Side-chain swaps in a minibinder against a YbjN domain-containing protein

The target, a YbjN domain-containing protein from an Actinomycetota bacterium: MTRCVSRSDYVSESLAVVNSKELVKFLEDNDIAYQVANDSTVIVTFSGNHRKTITVVCSTGQRYLRMESFIARNPDENHQVVYRWLLEQNVKIPMASYGVDQFGDIYLRSSMLTSTVTPDVLDQVLGVFARNSEESFNVILELGFRQAIEREWAWRTSRGMSTENLEAFSHLINELD

The 63-residue starting binder: PDFTPEQRAELERARDALRAGRRDDEDTPTTVDPDEPLVAAFLFHIREGDYDLAQEIVEQILA

In silico complex, binder last:
Amino acid sequence: MTRCVSRSDYVSESLAVVNSKELVKFLEDNDIAYQVANDSTVIVTFSGNHRKTITVVCSTGQRYLRMESFIARNPDENHQVVYRWLLEQNVKIPMASYGVDQFGDIYLRSSMLTSTVTPDVLDQVLGVFARNSEESFNVILELGFRQAIEREWAWRTSRGMSTENLEAFSHLINELD
Amino acid sequence: PDFTPEQRAELERARDALRAGRRDDEDTPTTVDPDEPLVAAFLFHIREGDYDLAQEIVEQILA
């Protein structure tokens, strides 16, 4: 494999590789909220619109910085449509991709060599997580949880309860007879 | 090499319970945040098979 880096030398020699302390320094320098779970695990949180919280787990391994954000539980329905949409996003998204685990839960994930992670890379990849976790949530809910949304709306209205938390999906309800 | 089948089973039961909390109480996954930060980290490590790290984190959750 041809070496195409800005430096001529192998990065892993005496040069620093990203670790949890360097990640924390970056987060503090940029006023990004975080919590340290242990020596190799830092949890980053972003506020989303309409009070959504976006949580990114960052694991600094010996070779890889791994990052992950939970997107949604296993959809109730329309799995093929949901998965196609996720694959279409994966073509567009830099540095991260959607995936499912053994239970069918949906995550956005990144894995990068620790020796290549700079502050600029951290800024960009965290931005990718914040933007895409926020933008995908309502799309996945509408595609994969439609019947649950319709049932919850009907249940709340039958009891005189607020449907404010479902307002983003009102177009689905208005199209029902 | 450190975890017995029994210890792994306990962590996997915790995983299952915490995953169940990600479901809304009823049928709709709402804007309610399903995970606290430590819960998210625990679920990450148990999924990766990093049982030592998962154990450290679940002990913090229980503290």

The site lay mostly on the target's strands, where hydrophobic Ala37, Ile43, Val57 and Phe70 accompanied charged Arg66 and Glu68. The binder's second helix met these strands, its third helix reached target Ala37 and Asn38, and its first helix and the long loop after it lay near target Phe103. All structures and outcomes here were computed, and none was measured. Each variant was compared with the parent, the best design up to that point.

Thr28Ser/Glu48Pro/Glu56Met was predicted to bind much more weakly. It had no reliable placement on the target. In the parent, binder Glu48 formed a salt bridge with target Arg66 and binder Glu56 hydrogen-bonded to target Asn38, while binder Thr28 made only glancing contact. Proline lacks a backbone NH and may have disturbed the second helix, though the swaps could not be separated.

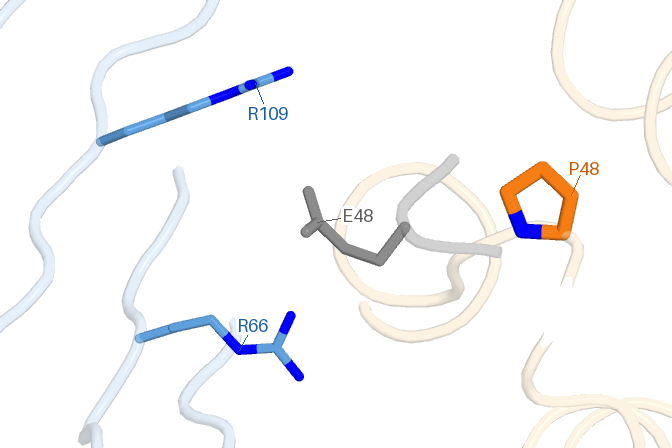
Glu48Pro laid onto the parent's pose, with the old side chain gray, the new one orange, and target Arg66 and Arg109 blue. Only one of the repeated predictions is pictured each time, with dashes for its possible hydrogen bonds; the text counts only contacts that most of the models share.

With Arg23Phe/Pro29Tyr, predicted affinity was higher, and this variant became the parent. Binder Arg23 had sat against the like-charged target Arg73, whereas Phe23 made no lasting contact, so relief of repulsion may have helped. The pose also shifted. The backbones of binder Tyr29 and Val32 hydrogen-bonded to target Arg73, and that of binder Asp25 to target Gln102. Binder Thr28 settled against target Phe103 as the first helix left it.

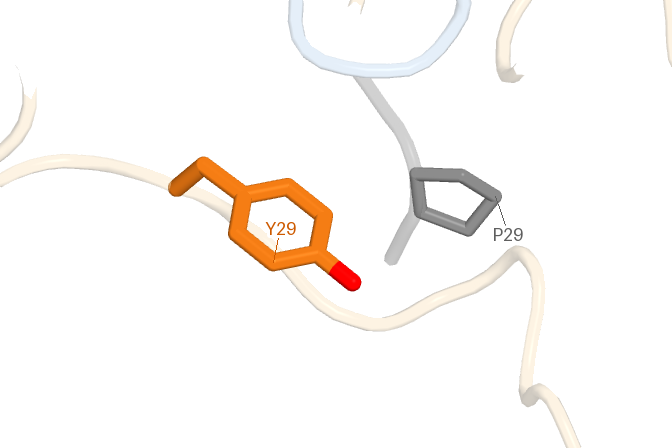
Pro29Tyr, with the old binder laid onto the new pose and no target residue near enough to draw.

The modelled interface deteriorated with Asp25Glu/Pro34Glu/Phe44Met. Binder Glu25 kept its backbone bond to target Gln102. Binder Glu34 gained a salt bridge to target Arg73 and a hydrogen bond to Tyr107, but approached the target's negative Asp105. In the second helix, Phe44 had covered target Val57, Ser59, Arg66 and Glu68; methionine traded Ser59 for Met67. Flexible chains replacing two rings may have cost more than the new bonds repaid.

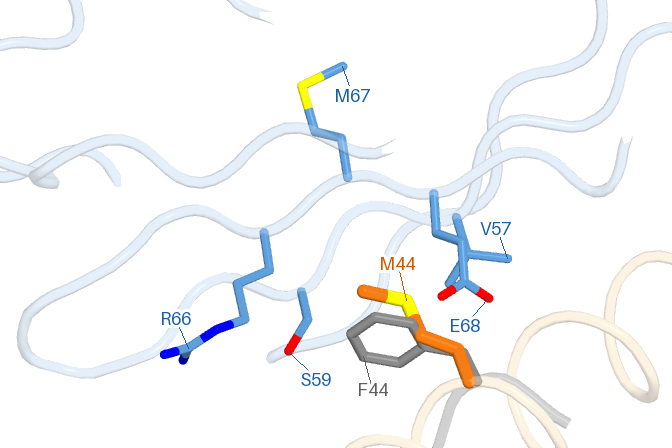
Phe44Met with target Val57, Ser59, Arg66, Met67 and Glu68.

Pro34Trp/His45Asn/Gln60Phe lowered predicted affinity sharply. No dependable pose emerged. Binder Pro34 had rested on target Phe70 and Arg73, and binder His45 had hydrogen-bonded to target Thr41, while binder Gln60 only grazed the site. Tryptophan may have been too large for proline's place, or the shorter asparagine unable to reach histidine's partner.

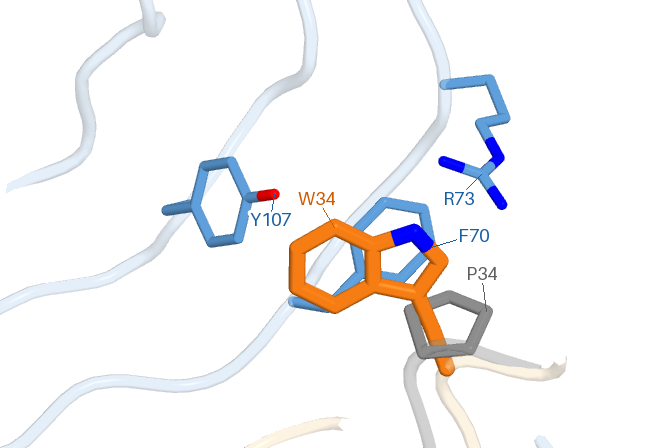
Pro34Trp laid onto the parent's pose, with target Phe70, Arg73 and Tyr107.

Leu38Phe/Phe44Tyr left predicted affinity about the same, and the parent was retained. Binder Phe38 added target Val36 and Ile43 to leucine's contacts with Gln35 and Ala37. Binder Tyr44 stayed on target Val57, Ser59 and Glu68 but left Arg66, which also lost its salt bridge to binder Glu48. Either both swaps were tolerated or their effects cancelled.

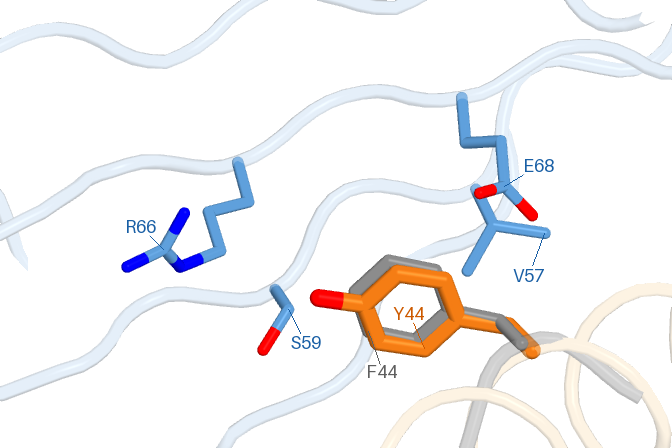
Phe44Tyr with target Val57, Ser59, Arg66 and Glu68.

For Glu26Lys/Glu48Met, the modelled interface was essentially as good as before, and neither swap was kept. Binder position 26 merely brushed target Gln102 and Phe103 with either charge. Binder Met48 lay against target Arg66 in place of the salt bridge. That charge pair therefore seemed dispensable, suggesting that its loss alone did not explain the earlier result with Glu48Pro.

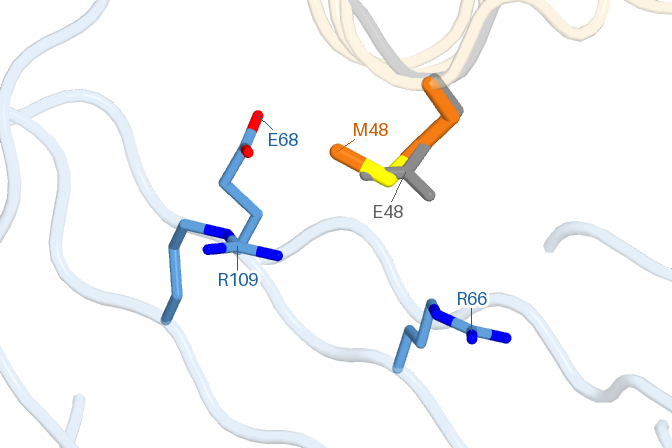
Glu48Met with target Arg66, Glu68 and Arg109.

Ala41Ile/His45Leu was predicted to bind far more weakly. The binder found no convincing position. Both swaps fell on the contact face of its second helix, where Ala41 had met target Ile43 and His45 had bonded to target Thr41. Branched isoleucine may have crowded a close fit, and leucine's side chain cannot form a hydrogen bond.

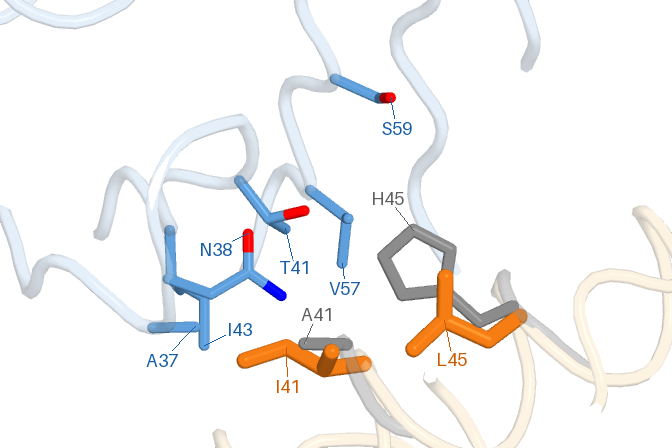
Ala41Ile and His45Leu with target Ala37, Asn38, Thr41, Ile43, Val57 and Ser59.

Predicted affinity fell steeply with Asp35Leu/Pro37Leu/Ile57Phe. The placement was again uncertain. Binder Asp35 had made a salt bridge to target Arg51 and a backbone hydrogen bond to Thr55. Binder Pro37 had rested on target Ile43, and binder Ile57 on target Ala37. The swaps removed a polar partner and enlarged two packed side chains, any of which could have mattered.

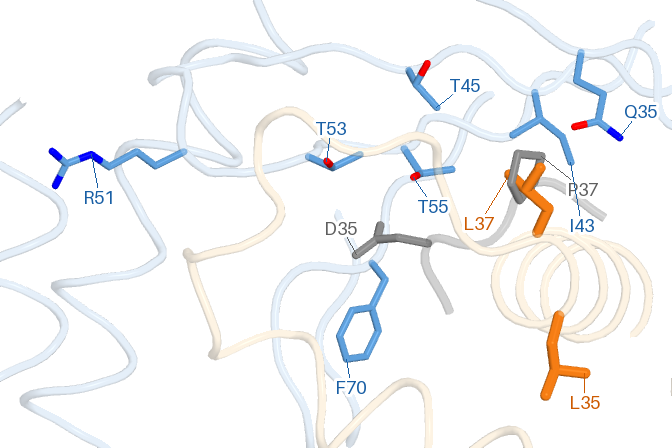
Pro37Leu and Asp35Leu with target Gln35, Ile43, Thr45, Arg51, Thr53, Thr55 and Phe70.

Asp25His/Phe44Lys/Gln60Phe made the modelled interface much worse. Without a trustworthy pose, only the parent's contacts offered clues. Binder Asp25 had bonded to target Gln102 through its backbone, and binder Gln60 was peripheral. Lys44 was a plausible culprit, since it would replace the binder's ring with a positive charge beside target Val57 and Arg66.

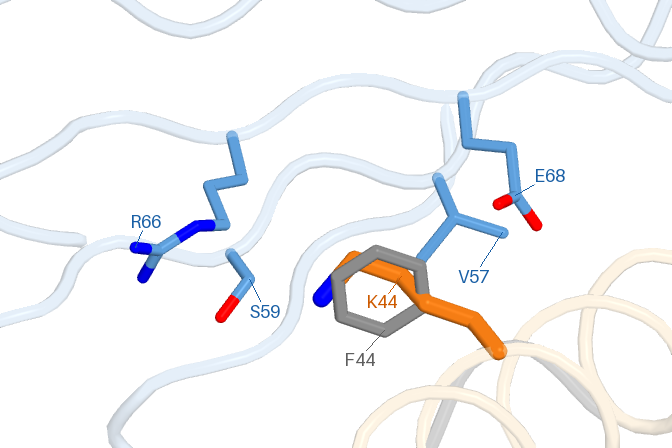
Phe44Lys laid onto the parent's pose, with target Val57, Ser59, Arg66 and Glu68.

With Thr28Leu/Pro34Ala/Ala41Ile, the binder was predicted to bind considerably more weakly. Its Leu28 still met target Phe103, and its Ala34 kept target Phe70 but lost Arg73. Binder Ile41 touched target Ala37 as well as Ile43, yet its helical neighbours lost contacts: Leu38 with target Ala37, and His45 with target Thr41. The added bulk may have propped the helix away from the strands.

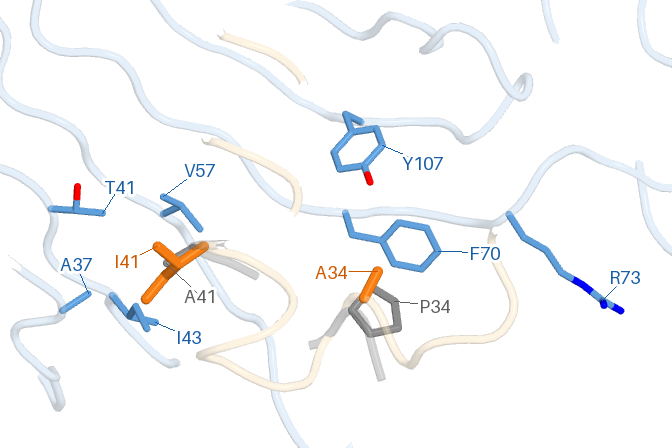
Ala41Ile and Pro34Ala with target Ala37, Thr41, Ile43, Val57, Phe70, Arg73 and Tyr107.

Tyr29Pro/Asp35Gln/Leu53Asp was predicted to bind more tightly and became the parent. Binder Gln35 gave up the salt bridge to target Arg51 but kept its backbone bond to Thr55. Its side chain hydrogen-bonded to the backbone of target Thr53 and Thr55, and it lay against Phe70. An amide both donates and accepts hydrogen bonds, which suits exposed backbone. In the third helix, Asp53 bonded to target Asn38, which leucine had only skimmed, and Gln60 bonded to the backbone of target Ala37. Restoring binder Pro29 removed a bond to target Arg73, evidently an affordable loss.

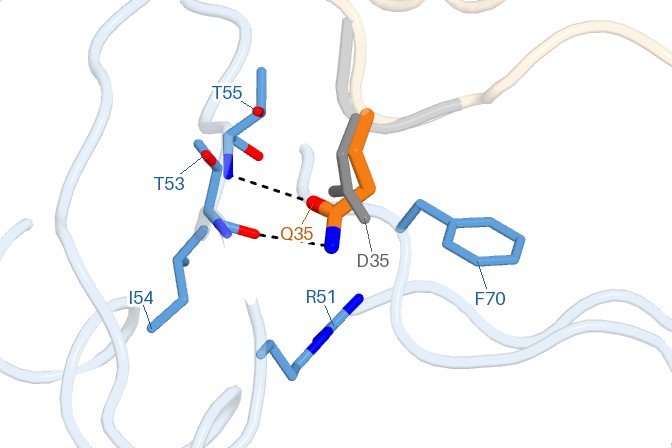
Asp35Gln with target Arg51, Thr53, Ile54, Thr55 and Phe70.

Asp25Pro/Leu38Arg/Asp53Asn brought no clear change in predicted affinity and was not carried forward. Binder Pro25 bonded to target Gln102 through its backbone, replacing aspartate's contacts with Gln102 and Phe103. Binder Arg38 exchanged leucine's packing for a hydrogen bond to the backbone of target Val36. Binder Asn53 still bonded to target Asn38, so that contact apparently needed no charge.

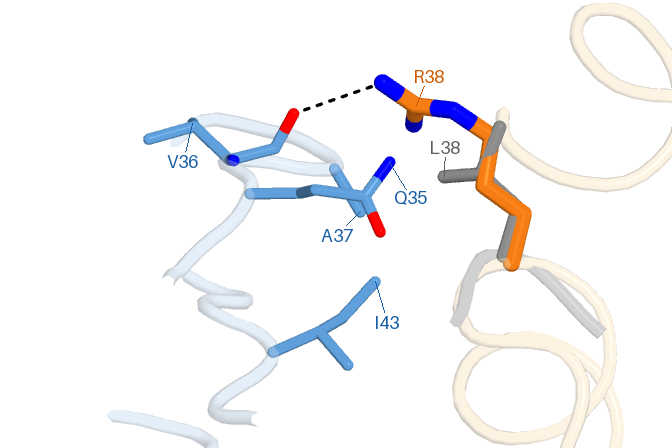
Leu38Arg with target Gln35, Val36, Ala37 and Ile43.

The modelled interface deteriorated greatly with Phe44Arg/Gln60Ser. Binder Arg44 gained a salt bridge to target Glu68 but came close to the target's positive Arg66, which lost its salt bridge to binder Asp50 and its packing with binder Glu48. Binder Ser60 no longer reached the backbone of target Ala37. With opposite charges adjacent on the target, attracting one probably meant repelling the other.

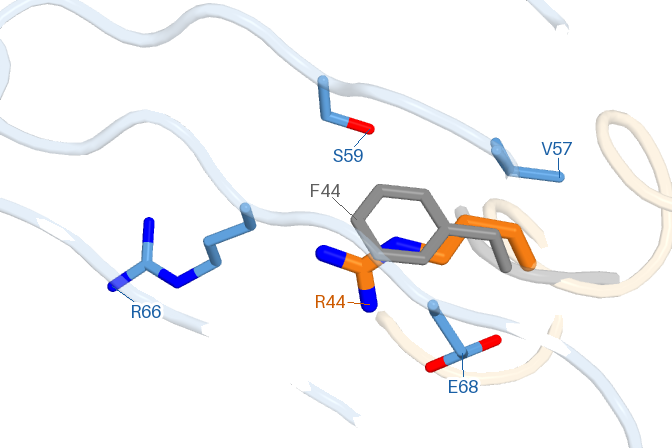
Phe44Arg with target Val57, Ser59, Arg66 and Glu68.

Predicted affinity was much lower for Gln35His/Arg47Leu/Ile57Asn. Binder His35 bonded to target Arg51 but lost glutamine's side-chain bonds to the target backbone. Binder Leu47 still lay against target Asp101 and Tyr107, without arginine's salt bridge to Glu68 or hydrogen bond to Tyr107. Binder Asn57 scarcely reached target Ala37. All three positions gave something up, so the blame could not be assigned.

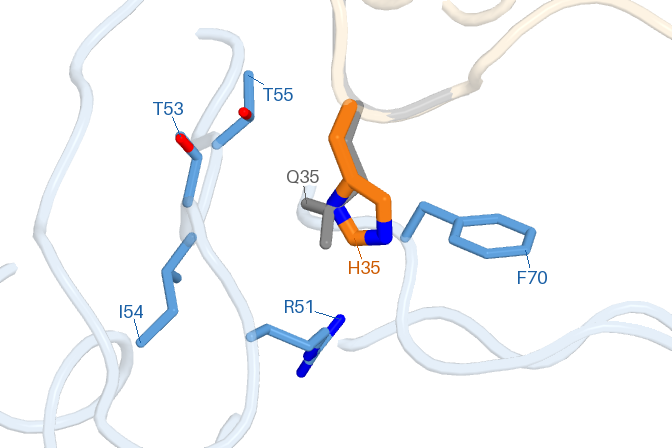
Gln35His with target Arg51, Thr53, Ile54, Thr55 and Phe70.

Gln35Glu/Ala40Gly/Ile57Phe was also predicted to bind far more weakly. Binder Glu35 stayed on target Phe70 but lost its bonds to Thr53 and Thr55; a carboxylate cannot donate to backbone carbonyls as an amide can. Binder position 40 remained marginal, although glycine can loosen a helix. Binder Phe57 spread over target Ala37, Asn38 and Thr41, perhaps acting as a wedge, since binder Leu38 and Gln60 left target Ala37 and binder Ala41 left target Ile43.

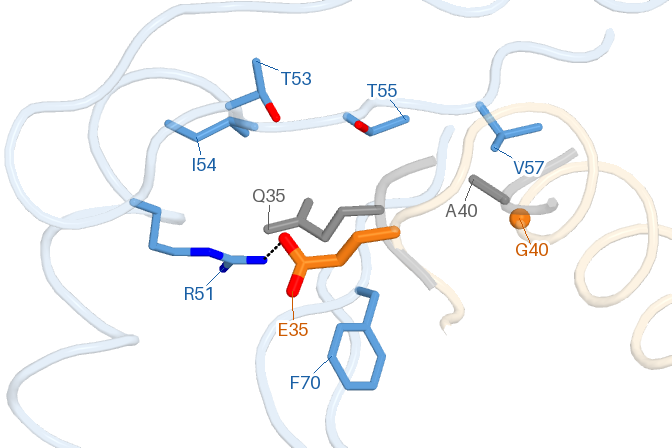
Gln35Glu and Ala40Gly with target Arg51, Thr53, Ile54, Thr55, Val57 and Phe70.

Ala41Trp/Phe44Glu caused a large drop in predicted affinity. It yielded no credible pose. Tryptophan would need much more room than binder Ala41 had occupied against target Ile43. Glutamate would remove the binder's ring from target Val57 and put a negative charge near target Glu68.

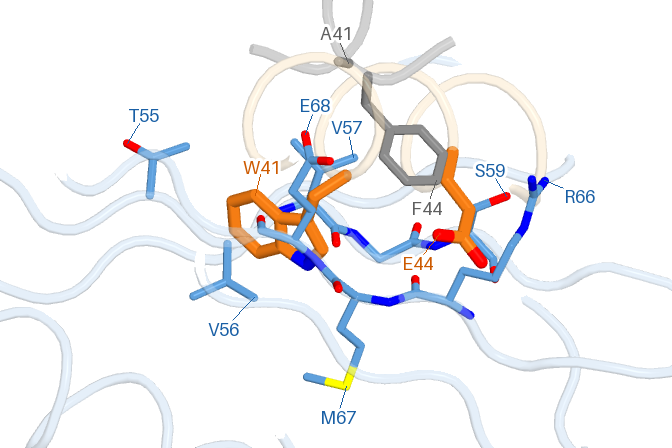
Phe44Glu and Ala41Trp laid onto the parent's pose, with target Thr55, Val56, Val57, Cys58, Ser59, Arg66, Met67 and Glu68.

The best design overall differed from the start by Arg23Phe/Asp35Gln/Leu53Asp. It had a confidently modelled interface and was predicted to bind much more tightly. Its sequence: PDFTPEQRAELERARDALRAGRFDDEDTPTTVDPQEPLVAAFLFHIREGDYDDAQEIVEQILA

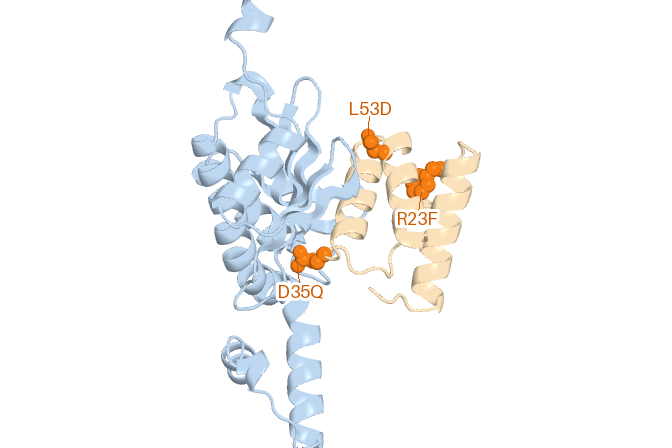
The final complex, with the target pale blue, the binder pale orange and side chains that differ from the start as orange spheres.

Most positions changed only in combination, so the lessons are inferences. For this target, the predictions favor a closely seated second helix. That means Pro37 and a small Ala41 against target Ile43, His45 bonding to target Thr41, and Arg47 engaging target Glu68 and Tyr107. Binder position 44 appears to want a neutral aromatic ring over target Val57 and the Arg66 and Glu68 pair, with phenylalanine retained and tyrosine tolerated.

In the binder's loop, the predictions favor Pro34 on target Phe70, Gln35 bonding to the backbone of target Thr53 and Thr55, and no positive charge at position 23 near target Arg73. In its third helix, they favor Ile57 and Gln60 at target Ala37, with aspartate or asparagine at 53 for target Asn38. Binder positions 26, 38 and 48 look more permissive. They argue against bulk at 41, charge at 44, proline at 48, and aromatic or polar replacements at 57, even where a swap adds contacts of its own.